# Reshaping a minibinder on the edge of a guppy galectin

The surface this binder covers, on a galectin from Poecilia reticulata, has two adjoining parts: an exposed β-strand near the C-terminus, and a face of sheet and loops where hydrophobic and polar side chains mingle. The binder, a 91-residue miniprotein, pairs its first strand with the exposed one and lays its second helix across the face.

Target sequence: SSGILDSEQSETSCLVSDRRVRMQTGKTHLMIFSVNLRDASGHDIILHLNPRLAKRVFVRNSFLSECWGAEELDLEAFPFAAGEYFEMIVRSDARHFRVAVNGSHQFDYKHRVQDLSAVGQLEFQKLNIYQ

Starting binder: MKIKEILKKILKNEDLSPSDILELIDYFSDKALNATVDVYKSKKGYILIAAYTEDGLKSYLFDKKLDLIKAGKNEKEFEKLKKEYKELDNQ

Structure prediction before any mutation:
Amino acid sequence: SSGILDSEQSETSCLVSDRRVRMQTGKTHLMIFSVNLRDASGHDIILHLNPRLAKRVFVRNSFLSECWGAEELDLEAFPFAAGEYFEMIVRSDARHFRVAVNGSHQFDYKHRVQDLSAVGQLEFQKLNIYQ
Amino acid sequence: MKIKEILKKILKNEDLSPSDILELIDYFSDKALNATVDVYKSKKGYILIAAYTEDGLKSYLFDKKLDLIKAGKNEKEFEKLKKEYKELDNQ
């Protein structure tokens, strides 16, 4: 399935490793989806990637120690369209996650958790609201 | 109750916060890592929810007070809830 990690090297030795997500959006602009990189326990969300198609906003944040941090919203152009397939790549370097959609760089997200080996789970969530 | 307040926001077409969305999905998917949650709302104030996970389909029908009427644990039961939901919406 989409979202399977294809690099097994340690985070410190593989700063360019990437996670690939391939999904099709729903056919309605009421779709909200999330790609979450969680720690091994599942209690923290190290990186929360949350496009909202209706408002054309790509929310980025972290949920650490039971608390949401500050949202990052800056985006030049919203890269998702209703009903279309996309490919999202999340790369990590020493200072940032770097996120691209359909081959186009979207934003950097400065690490809020310094131990990159903490990433242990990849989570996909979709919410659709009808009528 | 946190879920009921989220469902009220949905009925009123109010924006959902990130916490609202996470709570809603986690609650109806029983915290599954890969989940799709479909929420159907009627003009009369009924809500039907389908949560699709690797463990199967769970469904929930709520009344106008947002109290749970019935739940379903498979596709057959979901089809029965959809029929009941449509009957309530058409009354």

All complexes here are predicted, and every effect on binding is judged by computation rather than measured. Mutations are always in the binder, and each mutant is built on the running best and compared with it.

## 1. p.Asp15Gln and p.Pro18Gly

The binder's loop residue Asp15 forms a salt bridge with target Lys55, while Pro18, in the second helix, rests against target Trp68. With both replaced, predicted affinity decreases. Gln15 still touches Lys55 but cannot pair charges with it, and Gly18 only grazes the target's Asn50 and Arg52. The missing salt bridge, the missing ring or glycine's flexibility could each contribute.

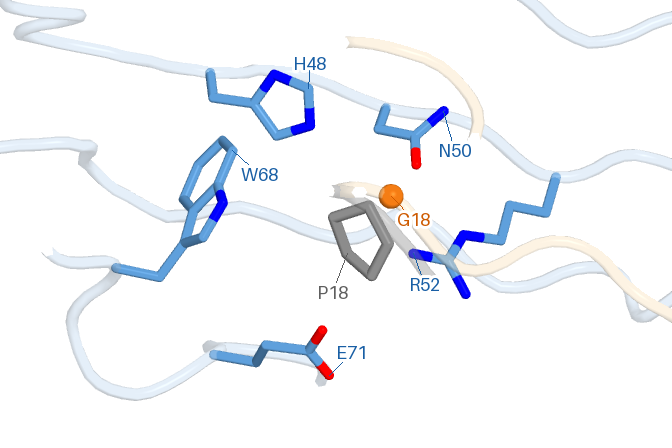
The p.Pro18Gly site near target His48, Asn50, Arg52 and Trp68, with the old side chain gray, the new one orange and target residues blue. Throughout, dashed lines are the polar contacts of just the one model drawn; a bond that most other predictions lack is treated as absent in the text.

## 2. p.Leu33Met and p.Asp38Gln

Leu33, in the loop before the binder's first strand, touches target Glu123 and shares a backbone hydrogen bond with target Phe124. Asp38, on that strand, hydrogen-bonds to target Asn128 and contacts Tyr130. Computed binding goes down. Met33 reaches target Gln121 as well as Glu123 but loses the backbone bond, and Gln38 keeps only the Tyr130 contact. Looser hydrogen bonding along the target's edge is a plausible cause.

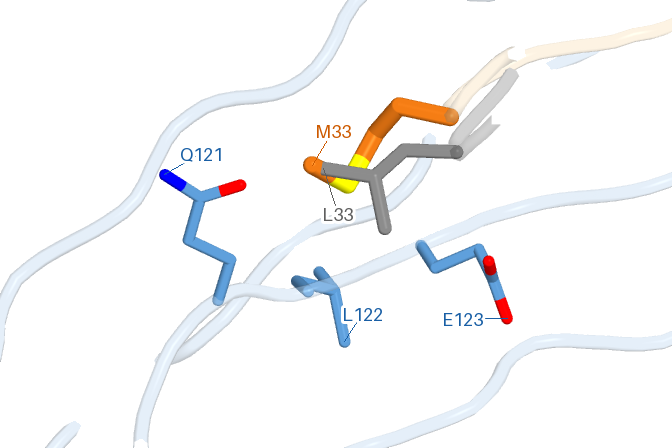
The p.Leu33Met substitution beside target Gln121, Leu122 and Glu123.

## 3. p.Val39Met and p.Tyr40Met

On the binder's strand, Val39 pairs through its backbone with target Asn128 and Tyr130, and Tyr40 leans on that same Tyr130. The mutant scores about level with the running best and is not adopted. Both methionines preserve these contacts, although binder Ile21 slips off target Leu127. Backbone pairing can survive a change of side chain, which probably explains the tolerance.

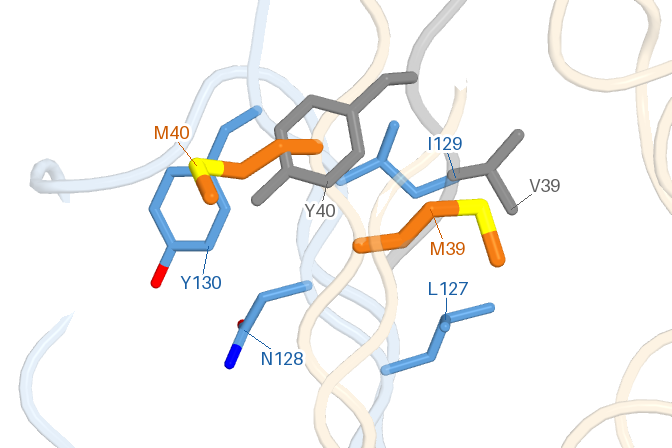
Mutations p.Val39Met and p.Tyr40Met along target residues Leu127 to Tyr130.

## 4. p.Leu24Ile

From the second helix, Leu24 makes a hydrophobic contact with target Leu127. Predicted affinity is essentially unchanged, so leucine stays. Ile24 meets the same partner, suggesting that either isomer supplies enough nonpolar surface.

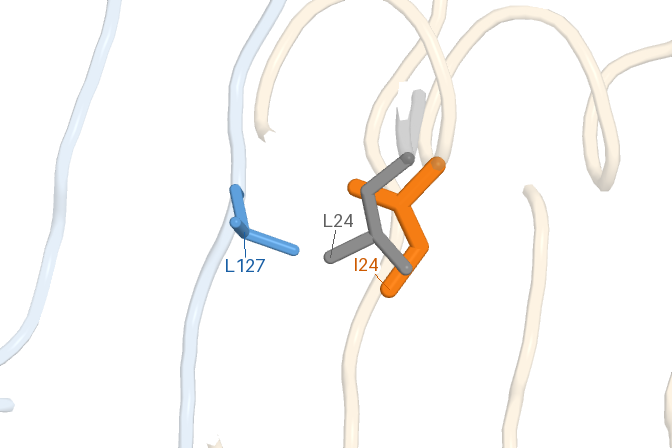
The p.Leu24Ile substitution opposite target Leu127.

## 5. p.Pro18Tyr and p.Lys41Arg

Pro18 sits against target Trp68. Lys41, on the binder's strand, lies along target Ile129 and Gln131 and pairs with the backbone of Tyr130. This mutant scores below the running best. Arg41 reproduces the lysine's contacts, while Tyr18 spreads over target Val59, Asn61, Trp68 and Glu71, hydrogen-bonding to the last. The added contacts do not explain the decline, and neither mutation can be singled out.

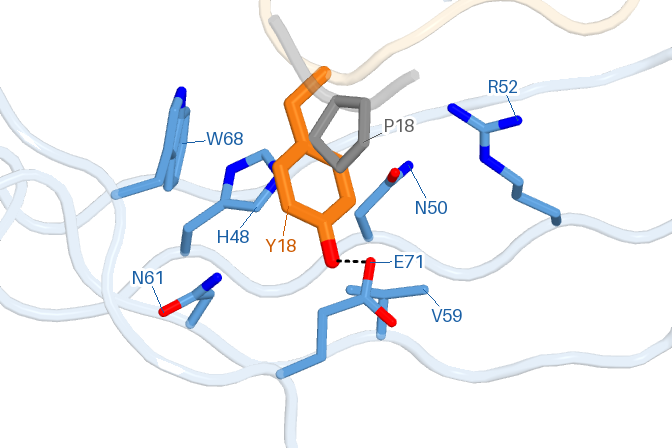
The p.Pro18Tyr substitution among target Val59, Asn61, Trp68 and Glu71.

## 6. p.Leu22Glu and p.Tyr40Trp

The helix residue Leu22 nestles against target Ile45 and Trp68, and the strand residue Tyr40 touches target Tyr130. Computed binding goes down for the pair. Trp40 stays on Tyr130, but Glu22 exchanges its hydrophobic partners for a salt bridge with target Arg38. The charge pair may not repay the uncovering of nonpolar surface, though the tryptophan could share responsibility.

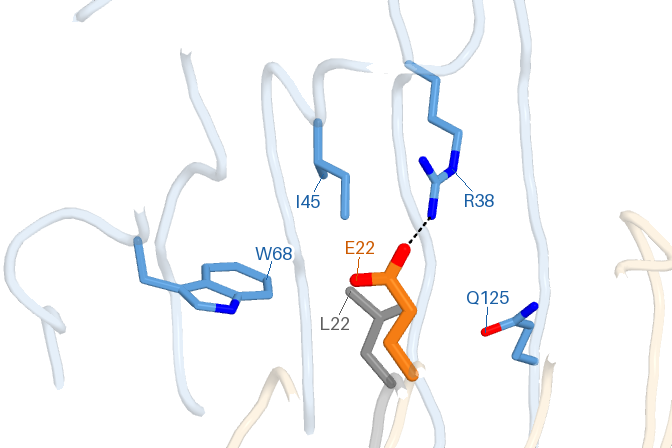
The p.Leu22Glu substitution with target Arg38, Ile45 and Trp68.

## 7. p.Leu24Glu and p.Tyr40Ala

Binder Leu24 covers target Leu127, and binder Tyr40 lies against target Tyr130. Here predicted affinity decreases sharply. The binder can no longer be placed reliably, so there are no new contacts to read. A carboxylate facing a leucine and the removal of an aromatic ring could weaken helix and strand together, but that is conjecture.

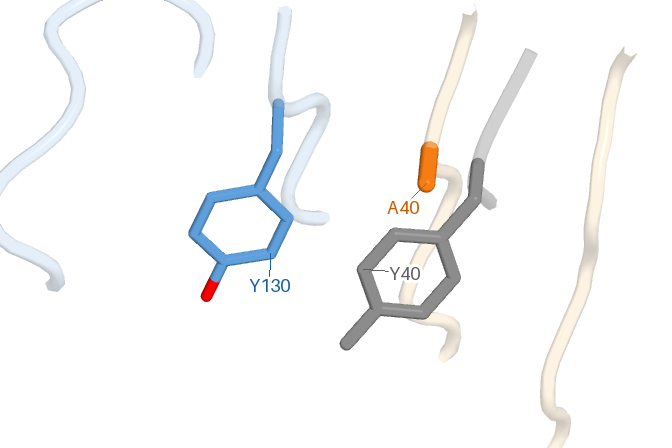
The p.Tyr40Ala site next to target Tyr130.

## 8. p.Pro18Trp

This time Pro18, the helix's contact with target Trp68, changes alone. The mutant scores below the running best. The indole reaches the target's Ile32, Ser34, His48, Asn50 and Trp68 and hydrogen-bonds to His48, while binder Asp15 loses its salt bridge to target Lys55. Accommodating so large a ring may disturb the neighboring loop at a cost the new contacts do not cover.

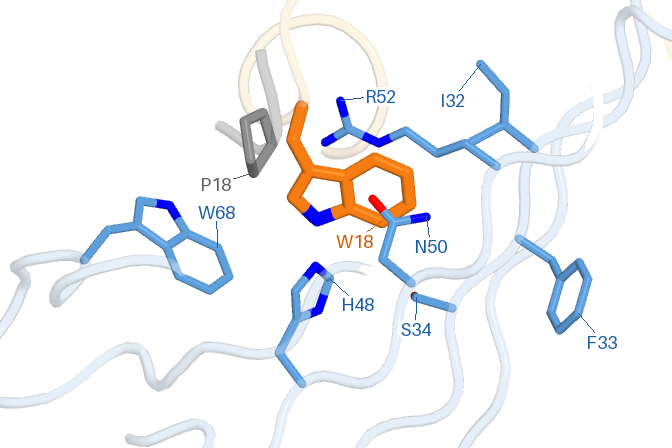
The p.Pro18Trp substitution amid target Ile32, Ser34, His48, Asn50 and Trp68.

## 9. p.Leu16Ile and p.Leu33Val

Both positions are in binder loops. Leu16 hydrogen-bonds through its backbone to target Arg52, and Leu33 touches target Glu123 while pairing with the backbone of Phe124. Computed binding goes down. Ile16 now meets target Ile32 and Val33 retains Glu123, but both hydrogen bonds disappear. Perhaps β-branched side chains, which restrict the backbone, suit these loops less well.

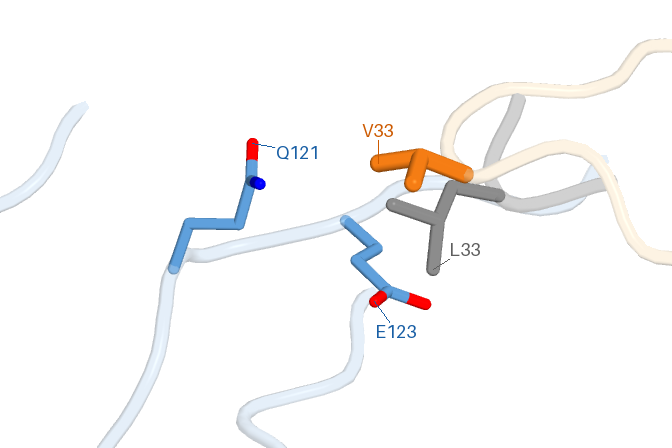
The p.Leu33Val substitution near target Gln121 and Glu123.

## 10. p.Ile21Leu and p.Ile25Glu

These residues lie a turn apart on the second helix, Ile21 against target Ile32 and Leu127, and Ile25 against target Gln125. Predicted affinity increases, and the mutant becomes the running best. Leu21 keeps Ile32, and Glu25 stays on Gln125 while forming a salt bridge with target Arg38. Elsewhere, binder Leu22, Asn34 and Val39 gain contacts with target Phe63, Phe124 and Ile129, respectively, and binder Asp26 no longer sits close to the like charge of target Glu123. Better charge matching and a resettled helix may both help.

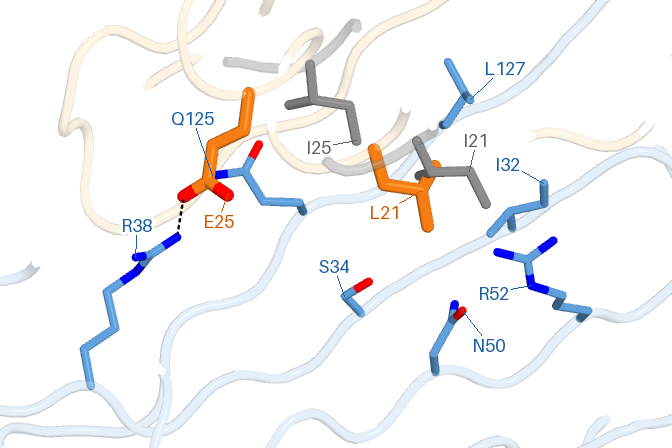
Mutations p.Ile21Leu and p.Ile25Glu with target Ile32, Arg38, Gln125 and Leu127.

## 11. p.Leu22Ser

Binder Leu22 now fits against target Ile45, Phe63 and Trp68. With serine in its place, computed binding goes down steeply. Ser22 has no lasting contact with the target, and the hydrogen bond from binder Ser19 to Trp68 and the salt bridge from binder Glu25 to target Arg38 both vanish. The leucine appears to be an anchor that also positions its polar neighbors.

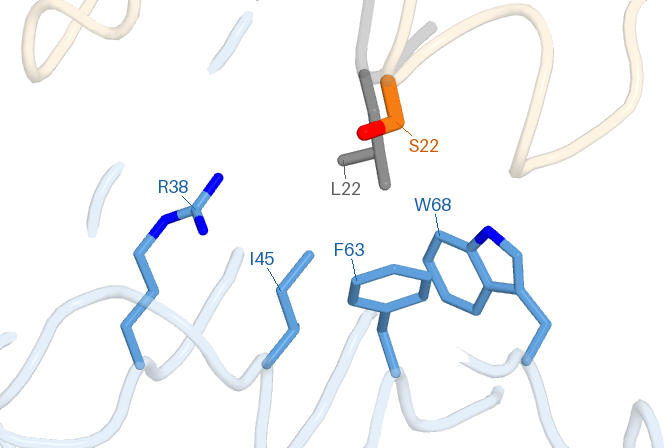
The p.Leu22Ser substitution facing target Arg38, Ile45, Phe63 and Trp68.

## 12. p.Val37Ile

In the binder's strand, Val37 pairs with the backbone of target Lys126 and Asn128 and touches Leu127. Computed binding holds about steady, and valine is retained. Ile37 makes the same contacts, so its extra carbon seems to fit without adding anything useful.

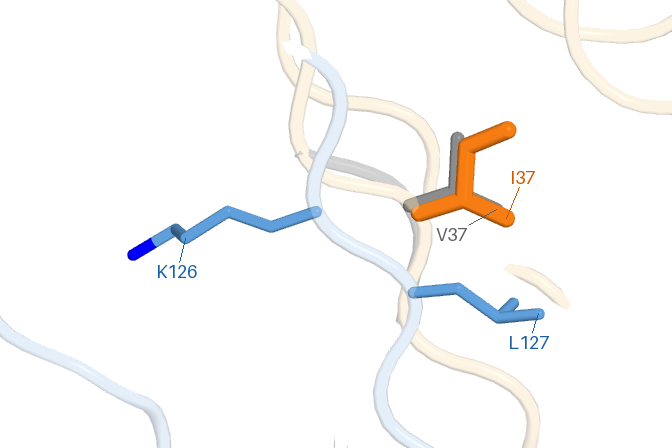
The p.Val37Ile substitution beside target Lys126 and Leu127.

## 13. p.Leu21Val

Leu21 extends from the binder's helix to target Ile32. Shortened to valine, it gives a mutant that scores below the running best. Val21 touches both Ile32 and target Leu127, but binder Glu25 trades its salt bridge with target Arg38 for a hydrogen bond to the Leu127 backbone, and binder Leu22 leaves target Phe63. Isoleucine at 21 also lacked that Phe63 contact, so leucine may seat the helix better than β-branched residues do.

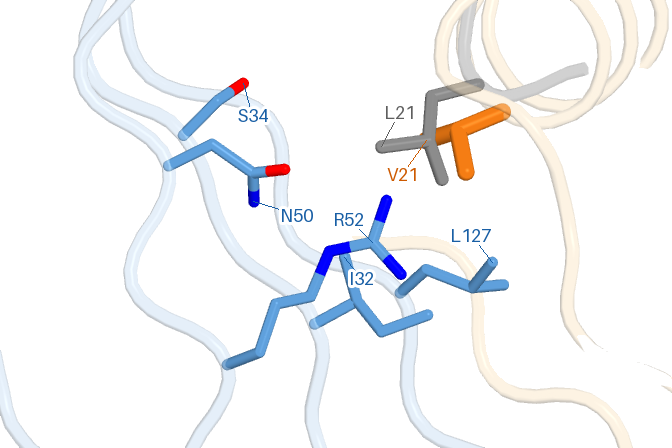
The p.Leu21Val substitution near target Ile32 and Leu127.

## 14. p.Leu22Gln

Leu22, the binder's contact with target Ile45, Phe63 and Trp68, is exchanged for a polar residue of similar size. Predicted affinity decreases. Gln22 merely brushes those residues and target Arg38. Taken with the serine and glutamate mutants, this suggests that the patch needs a nonpolar side chain, and that length alone is not enough.

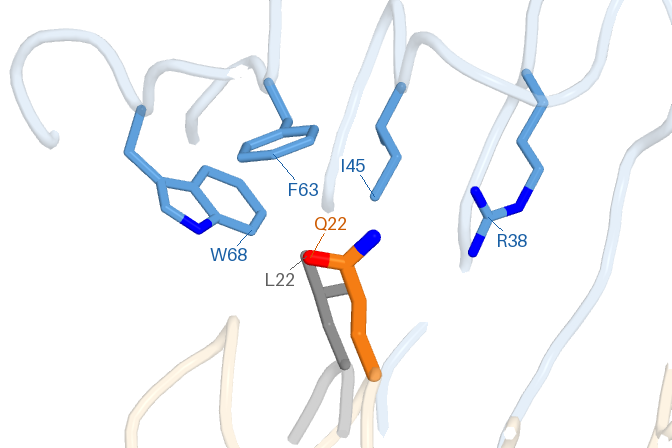
The p.Leu22Gln substitution opposite target Arg38, Ile45, Phe63 and Trp68.

## 15. p.Asp26Asn

In the running best, the helix residue Asp26 has no persistent partner on the target. Computed binding goes up, and the mutation is carried forward. Asn26 has no such partner either, so direct contacts do not account for the gain. Because the aspartate lay near target Glu123 in the starting design, relief of longer-range repulsion is one possibility.

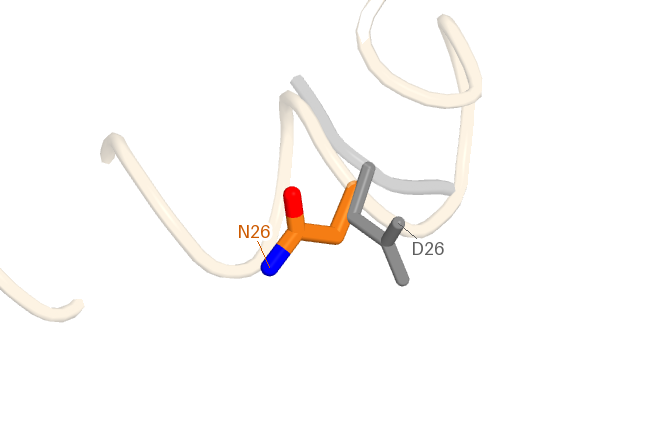
The p.Asp26Asn substitution, with no target residue close enough to be drawn.

## 16. p.Ala35Tyr

Ala35, on the binder's strand, pairs with the backbone of target Phe124 and Lys126. The mutant scores below the running best. Tyr35 keeps that pairing and lies against target Gln125, but binder Glu25 and Ala32 lose contacts with Gln125, and binder Asn34 loses its backbone pairing with Phe124. The ring probably crowds out its neighbors, and a new backbone bond from binder Leu33 to Gln125 does not seem to compensate.

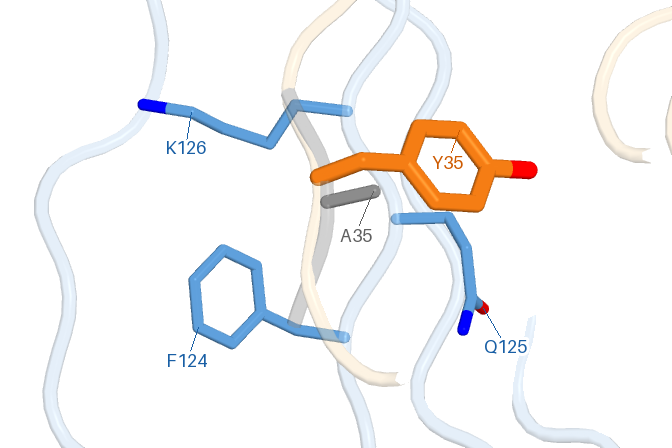
The p.Ala35Tyr substitution against target Phe124, Gln125 and Lys126.

## 17. p.Leu24Arg and p.Asp38Asn

Binder Leu24 rests on target Leu127, while binder Asp38 hydrogen-bonds to target Asn128 and touches Tyr130. Predicted affinity decreases by a wide margin. Asn38 preserves the aspartate's contacts, but Arg24 finds no stable partner and the binder shifts. Its Ile10 leaves target Ile129, and its Leu16 leaves target Ile32 and Arg52. As with glutamate, a charge at 24 is the likelier cause, although neither is tested alone.

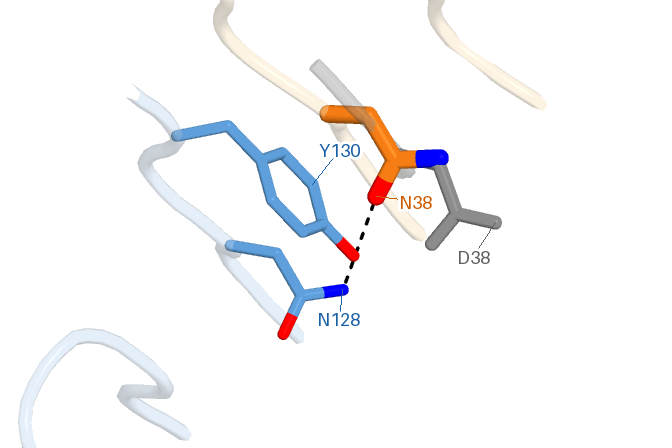
The p.Asp38Asn substitution beside target Asn128 and Tyr130.

## 18. p.Ser19Phe and p.Leu33Phe

Ser19, in the binder's helix, hydrogen-bonds to target Trp68, and the loop residue Leu33 touches target Glu123. This mutant scores far below the running best. Phe33 remains on Glu123, but Phe19 cannot make the hydrogen bond and only skims target Phe63 and Trp68. Binder Leu24 also loses target Leu127, and binder Glu25 and Ala32 lose contacts with target Gln125, suggesting that one or both rings unseat the helix.

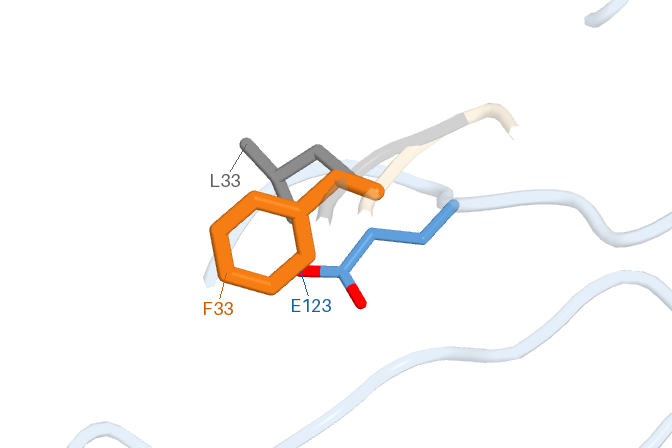
The p.Leu33Phe substitution next to target Glu123.

## 19. p.Pro18Ser

Pro18, still lying against target Trp68, is replaced by a small polar residue. Predicted affinity increases, making this the running best. Ser18 keeps Trp68 and also contacts and hydrogen-bonds to target His48. Tryptophan bonded to His48 too, in an earlier background, so serine's advantage probably lies in making the bond without bulk. Glycine is small but has no hydroxyl to offer.

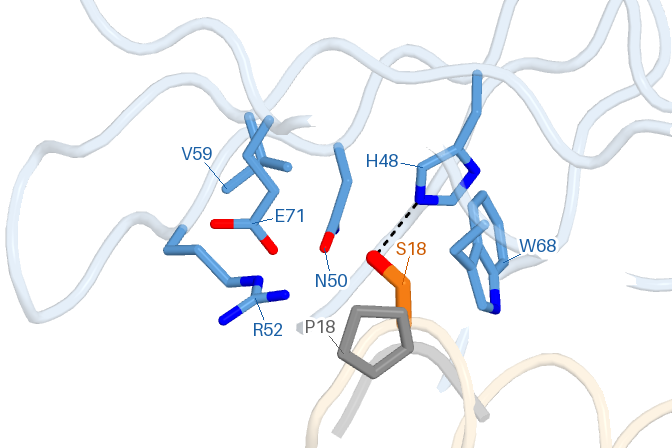
The p.Pro18Ser substitution with target His48, Asn50, Arg52 and Trp68.

## The resulting design

The best design overall carries p.Pro18Ser, p.Ile21Leu, p.Ile25Glu and p.Asp26Asn, all in the second helix. It scores far above the starting binder, and its interface is predicted with confidence.

Final binder: MKIKEILKKILKNEDLSSSDLLELENYFSDKALNATVDVYKSKKGYILIAAYTEDGLKSYLFDKKLDLIKAGKNEKEFEKLKKEYKELDNQ

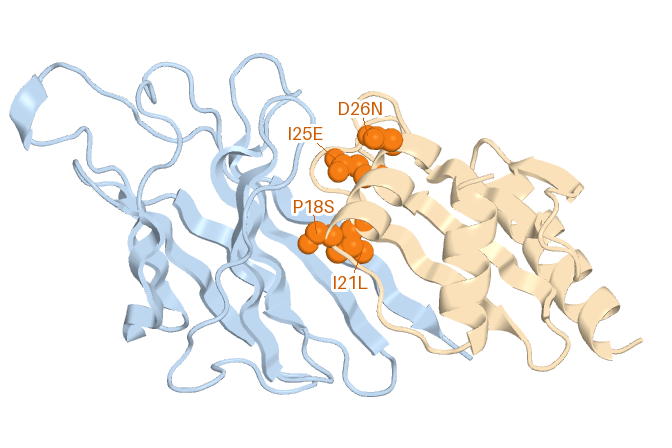
The whole final complex, with the target pale blue, the binder pale orange and the side chains that differ from the start as orange spheres.

## What this target wants

The predictions favor continuous backbone pairing between binder residues 34 to 41 and the target's edge from Phe124 to Tyr130. Along that strand, a small alanine suits position 35, valine or isoleucine serves at 37, and methionines are tolerated together at 39 and 40. Every mutant replacing Leu33 or Asp38 scores lower, though each carries a second mutation.

On the helix, the models favor hydrophobic side chains facing hydrophobic ones: leucine at 21 against target Ile32, leucine at 22 against target Phe63, and leucine or isoleucine at 24 against target Leu127. Around these belong well-matched polar groups: serine at 18 for target His48, serine at 19 for target Trp68, glutamate at 25 for target Arg38 and, in the preceding loop, aspartate at 15 for target Lys55. Neutral asparagine is preferred to aspartate at 26.

The clearest things to avoid, by these predictions, are polar residues at 22, valine at 21 and large rings at 18 or 35. Paired mutations also argue against a charge at 24 or a ring at 19. Extra contacts appear to help little when they displace those that already hold the helix and strand in place.